The starting design was an 88-residue minibinder, modelled against a fluoroacetyl-CoA-specific thioesterase-like domain-containing protein from an unclassified Candidatus Epulonipiscium. Every structure and binding outcome described here was predicted by computer, not measured.

Target sequence: MIEIGSKNEIQFNIKENQTAKEMKTGGIEVFSSACMFAAMEEACFELCKKYLEPENTTVGIHMDCTHEKASLVGETVVISCEVIEVNDRKIKFSISGSTQKGIIGKGTHLRCIVNTEKFMSKLTK

Starting binder sequence: SSKLKLTKEELMAAMENFSSFMAIFRAQGGNEEEFAKLYKAYQSFASSFFDKSDDDEDADDAADAFADAFAEAFANGGFEKFLSLFSS

Four binder helices touched the target. On helix 1, Leu11, Met12 and Met15 lay against a hydrophobic patch formed by the target's Val59, Phe119, Met120 and Leu123, while Glu16 hydrogen-bonded to the target's Thr57. Helix 2 met the target helix bearing Ala34, Ala38 and Glu41. Helix 3 ran along the target strand from Gly60 to Met63, and helix 4 reached the target's Lys122 and Lys125.

Each round mutated the best design so far, called the parent sequence, and was compared with it. Mutations always refer to the binder.

Round 1 tried Lys8His, and the modelled interaction stayed about the same. On helix 1, lysine had rested against the target's Met120 and Thr124, whereas histidine reached only Met120. The Thr124 contact seemed to matter little, and the parent sequence was retained.

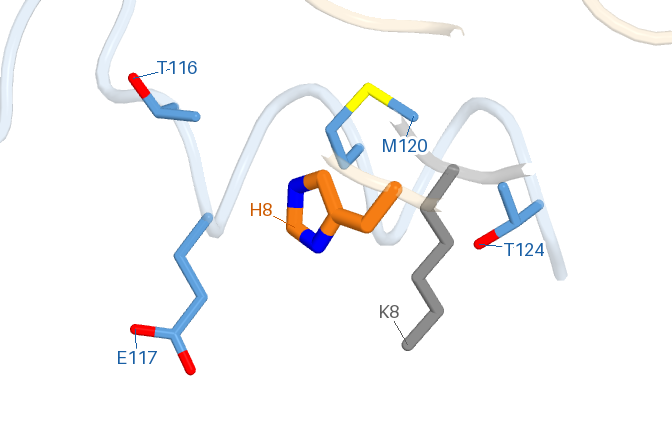
Lys8His near the target's Met120 and Thr124; in close-ups, the old side chain is gray, the new one orange and target residues blue. These views use one predicted model apiece and draw its polar contacts as dashes; the text follows the consensus of the predictions, so the two can differ.

In round 2, Ala46Glu made the modelled interaction far weaker. This helix 3 alanine had sat against the target's Ile61, and the variant could not be placed reliably. A larger, charged group probably had neither room nor a polar partner on that hydrophobic surface.

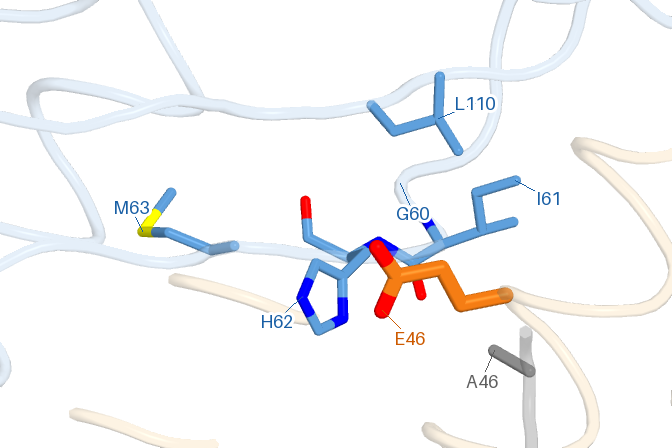
Ala46Glu, overlaid on the parent's pose, with the target's Gly60 to Met63.

Glu16Tyr, in round 3, left the predicted strength essentially unchanged. Tyrosine gave up glutamate's contact with the target's Phe45 and hydrogen bond to Thr57. Instead it lay against the target's Thr57 and Phe119 and added a backbone hydrogen bond with Gly60, keeping the one to Arg111. Gains and losses apparently balanced, and the mutation was not kept.

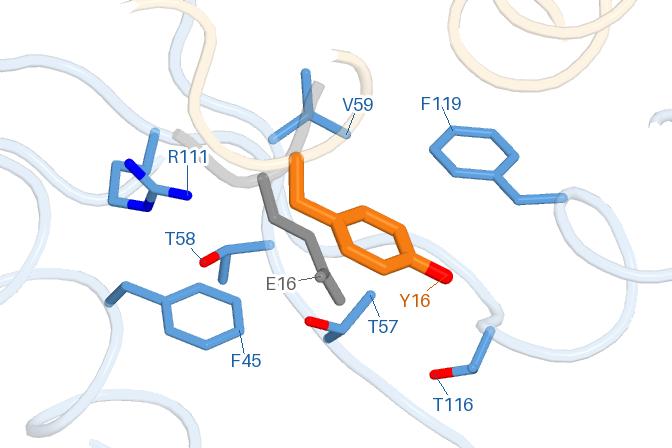
Glu16Tyr among the target's Phe45, Thr57, Arg111 and Phe119.

Round 4 introduced Glu32Leu, and the modelled interaction grew stronger. Glutamate on helix 3 had made no lasting contact, but leucine nestled against the target's Gln18, Thr19 and Cys35. These uncharged residues plausibly suited a side chain that is easier to bury than a carboxylate. This variant became the parent sequence.

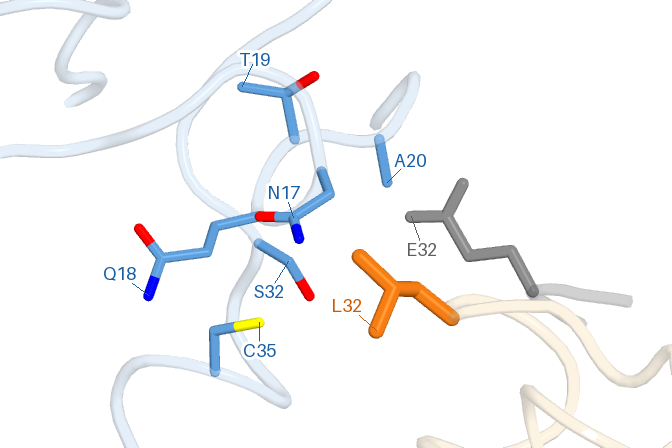
Glu32Leu with the target's Gln18, Thr19 and Cys35, the old binder overlaid on the new pose.

Round 5 combined Glu16Ser, Arg26Leu and Tyr39Ile, which weakened the modelled interaction. Serine no longer reached the target's Thr57, and leucine on helix 2 lost arginine's hydrogen bond to the backbone of the target's Asn17. Isoleucine on helix 3 touched the target's Ala34 in place of Phe37 and Met63. This round could not separate the three effects.

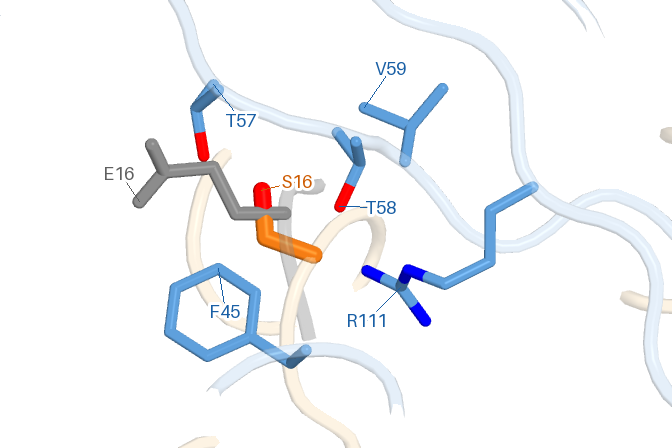
Glu16Ser beside the target's Phe45, Thr57 and Arg111.

With Ala71Asp in round 6, the modelled interaction weakened. The helix 4 alanine had rested on the target's Leu123, whereas aspartate found no stable partner. The binder shifted, and its Met12 also left Leu123. A charge was probably unwelcome at the edge of this hydrophobic patch.

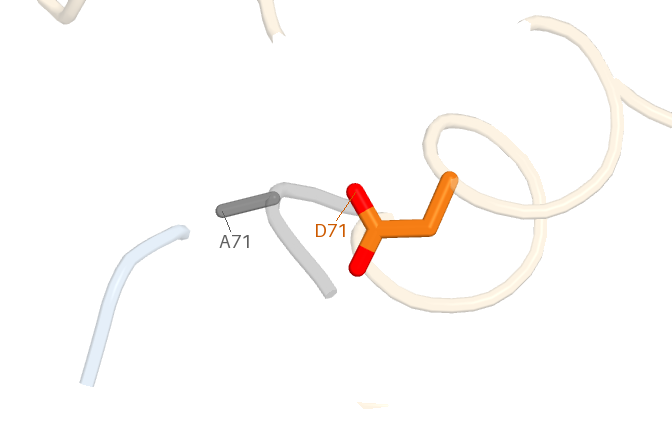
Ala71Asp, the old binder overlaid on the new pose, with no target residue near enough to draw.

Round 7 tested Ala36Asn and gave a weaker modelled interaction. Both side chains merely grazed the target's Ala34, so the contacts did not explain the result. Asparagine favors helices less than alanine does, which may have unsettled helix 3.

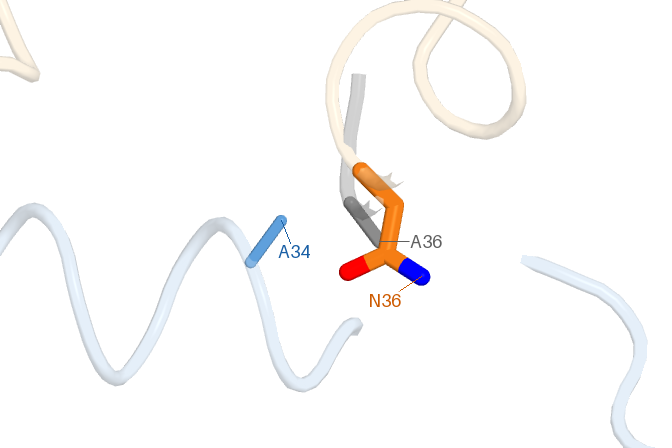
Ala36Asn next to the target's Ala34.

Met15Leu, Phe49Tyr and Ala65Lys came together in round 8, with no appreciable change in predicted strength. Leucine kept methionine's contacts with the target's Phe119 and Leu123, adding one with Val59 and a backbone hydrogen bond with Gly60. Binder positions 49 and 65 had no consistent target contact before or after. The set was tolerated but not adopted.

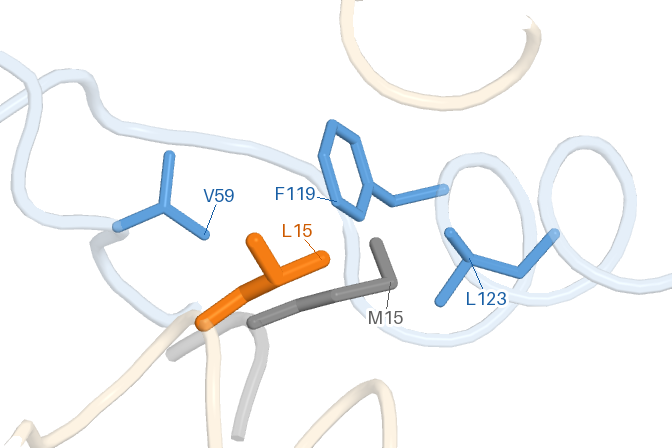
Met15Leu with the target's Val59, Phe119 and Leu123.

After Ala59Asp in round 9, the modelled interaction held level. Alanine on helix 4 had only brushed the target's Arg89, while aspartate formed a salt bridge with the target's Lys90. Exposed salt bridges often yield little, because both charges already interact well with water, and that may have applied here. The parent sequence stood.

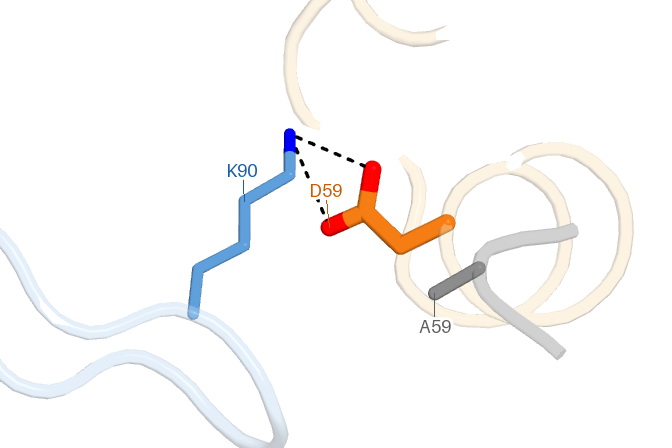
Ala59Asp and the target's Lys90.

Round 10 made Arg26Ala, and the modelled interaction became weaker. The hydrogen bond to the backbone of the target's Asn17 vanished. Along the same helix, the binder's Ser19 lost its bond to the target's Ala38, and Met22 left the target's Cys35. Removing a large side chain may have loosened the seating of helix 2.

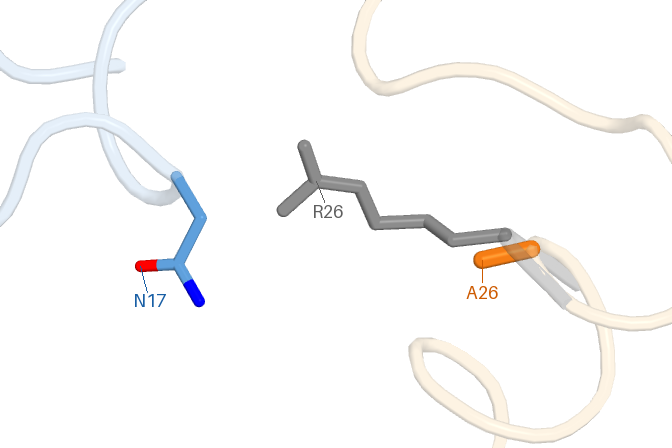
Arg26Ala near the target's Asn17.

In round 11, Met22Gln, Asp60Ser and Ala63Asn together made the modelled interaction far weaker. In the parent sequence, Met22 had touched the target's Ala34 and Cys35, Asp60 had formed a salt bridge with its Arg89, and Ala63 had faced its Phe119. No dependable pose emerged for the variant. Making two hydrophobic contacts polar while removing a charge pair offered several possible causes.

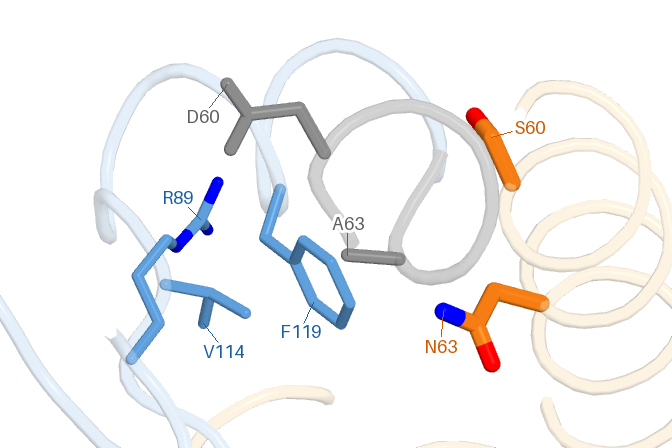
Ala63Asn and Asp60Ser, overlaid on the parent's pose, with the target's Arg89, Val114 and Phe119.

Round 12 tried Glu16Ser alone, and it weakened the modelled interaction. Serine retained the contact with the target's Phe45 and the backbone bond to Arg111, but neither touched nor hydrogen-bonded to Thr57. This mutation could therefore have accounted for at least part of the loss in round 5.

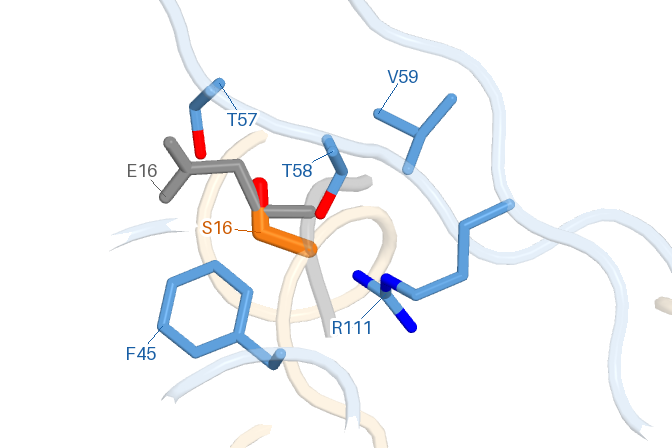
Glu16Ser with the target's Phe45, Thr57 and Arg111.

Glu16Asn followed in round 13, and the modelled interaction came out weaker. Asparagine preserved the hydrogen bond to the target's Thr57 but no longer packed against it, so that bond alone was evidently not enough. Since tyrosine had been tolerated and the two shorter residues were not, reach seemed more important here than charge.

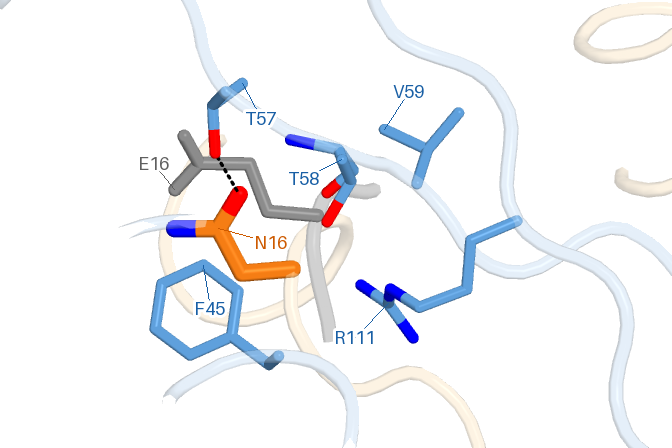
Glu16Asn with the target's Phe45, Thr57 and Arg111.

Round 14 brought Lys8His, Met22Ile and Ala46Ser, and the modelled interaction was much weaker. The original residues had touched the target's Met120 and Thr124, Ala34 and Cys35, and Ile61, respectively, and the variant had no trustworthy placement. Lys8His had been harmless alone in the starting design. Suspicion thus fell on the branched isoleucine or the polar serine, though neither was isolated.

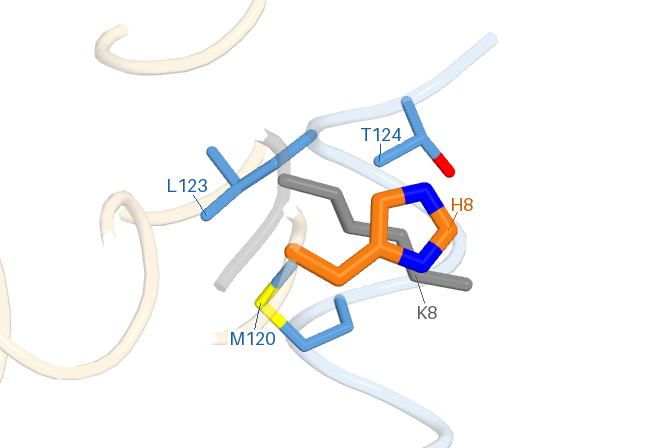
Lys8His with the target's Met120, Leu123 and Thr124.

Phe18Ser, Arg26Phe and Ala59Ile, in round 15, strengthened the modelled interaction. Phe18 on helix 2 had bonded to the target's Glu41 through its backbone, whereas serine used its side chain and also fitted against the target's Ala38. Isoleucine went from alanine's glancing contact to packing on the target's Asp88 and Arg89.

Phe26 made no persistent target contact, so arginine's bond to the target's Asn17 was dispensable in this combination. No single mutation could be credited, and all three entered the parent sequence.

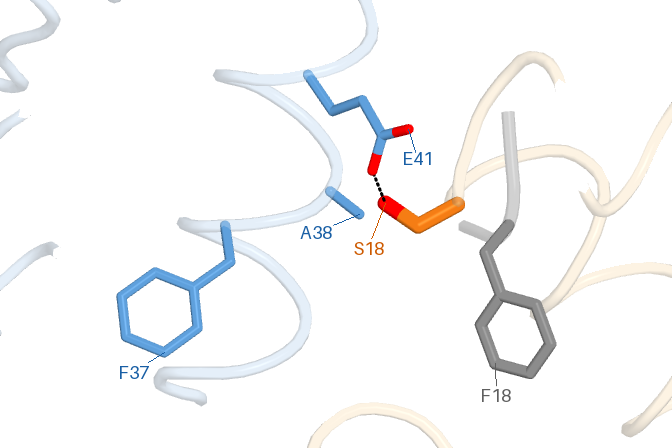
Phe18Ser with the target's Phe37, Ala38 and Glu41.

Round 16 applied Ser18Lys, Ala63Phe and Ala71Met, leaving the modelled interaction far weaker. The three small residues had sat against the target's Ala38, Phe119 and Leu123, respectively, with serine also bonding to Glu41. The variant yielded no reliable pose. Every replacement was larger, so crowding was plausible, but its location was uncertain.

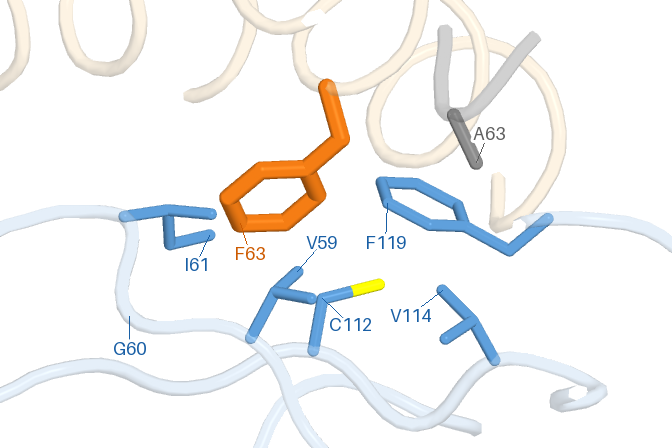
Ala63Phe, overlaid on the parent's pose, among the target's Val59, Ile61, Cys112, Val114 and Phe119.

Asp64Tyr was the mutation in round 17, and the modelled interaction got stronger. Aspartate on helix 4 had touched only the target's Lys122. Tyrosine lay against the target's Lys118, Phe119 and Lys122 and hydrogen-bonded to the backbone of Asn115. Lysines have long hydrocarbon stems, which likely offered the ring a nonpolar surface while its hydroxyl found a partner. Although a few polar contacts disappeared elsewhere, this became the parent sequence.

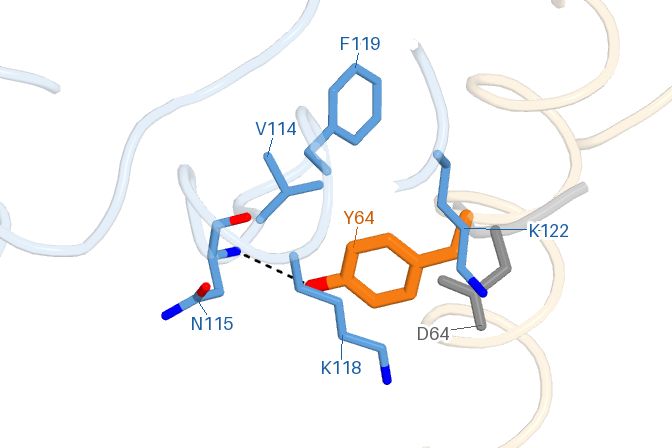
Asp64Tyr with the target's Asn115, Lys118, Phe119 and Lys122.

Round 18 tested Gln43Met, and the predicted strength barely moved. On helix 3, methionine kept glutamine's contacts with the target's His62 and Met63 and added Gly60, but lost the hydrogen bond to the Met63 backbone. Extra packing may have offset the missing bond, and glutamine stayed.

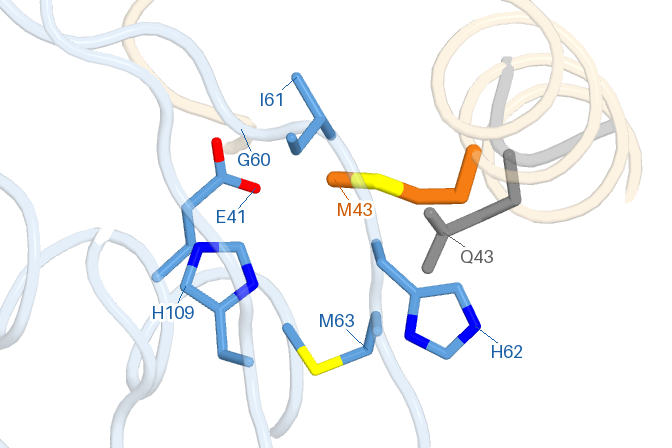
Gln43Met along the target's Gly60 to Met63.

In round 19, Ala63Tyr weakened the modelled interaction sharply. Alanine had lightly touched the target's Cys112, Val114 and Phe119, while tyrosine pressed against the target's Val59 and Cys112. The neighboring binder residue, Tyr64, lost its bond to the target's Asn115, and Met12 left the target's Leu123. The ring probably disturbed a close fit, consistent with the losses in the combinations containing asparagine or phenylalanine here.

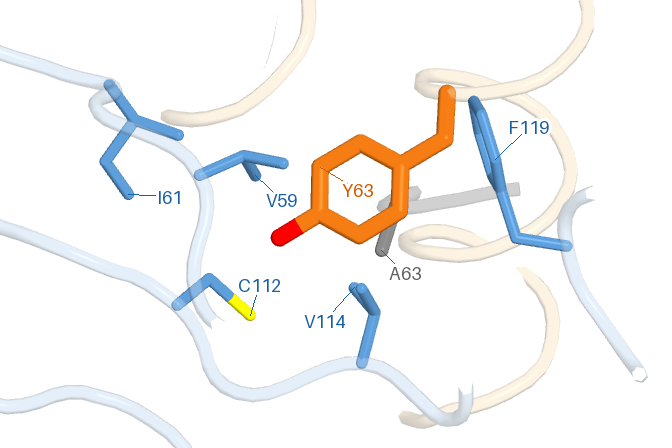
Ala63Tyr among the target's Val59, Cys112, Val114 and Phe119.

The best design overall came from round 17 and carried Phe18Ser, Arg26Phe, Glu32Leu, Ala59Ile and Asp64Tyr. Its modelled interaction was far stronger than that of the starting design, and its interface was predicted with confidence.

Final binder sequence: SSKLKLTKEELMAAMENSSSFMAIFFAQGGNLEEFAKLYKAYQSFASSFFDKSDDDEDIDDAAYAFADAFAEAFANGGFEKFLSLFSS

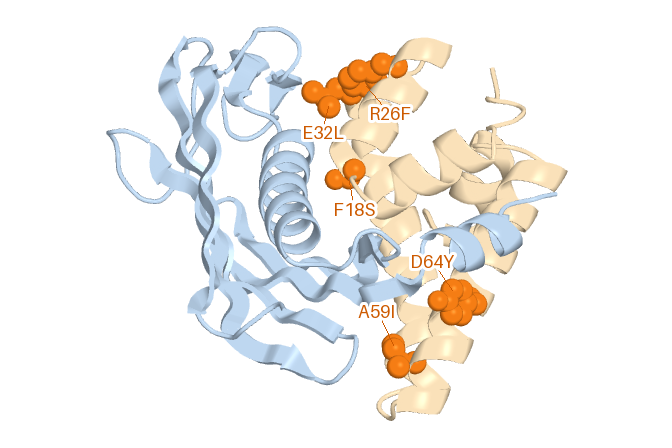
The final complex, with the target pale blue, the binder pale orange and side chains that differ from the start as orange spheres.

The predictions favored a binder that covered the target's Val59, Ile61, Phe119, Met120 and Leu123 with nonpolar side chains, here Leu11, Met12, Met15 and Phe50. The clearest gains came from extending that coverage: leucine at binder position 32 against the target's Gln18, Thr19 and Cys35, and tyrosine at 64 against its Lys118, Phe119 and Lys122.

They also favored a long side chain at binder position 16, reaching the target's Thr57. Ser18 and Ile59 suited the target's Glu41 and the region around Arg89, though they were tested only together with Phe26. The binder's Met22 and Asp60 appeared worth preserving, again on evidence from combined mutations.

Alanine remained the preferred residue at binder positions 36, 46, 63 and 71. The predictions argued against negative charges facing the target's Ile61 or Leu123, a bulky ring at binder position 63, and short side chains at 16. An added salt bridge to the target's Lys90 brought no predicted benefit, so the better prospect was close packing that left the tight spots undisturbed.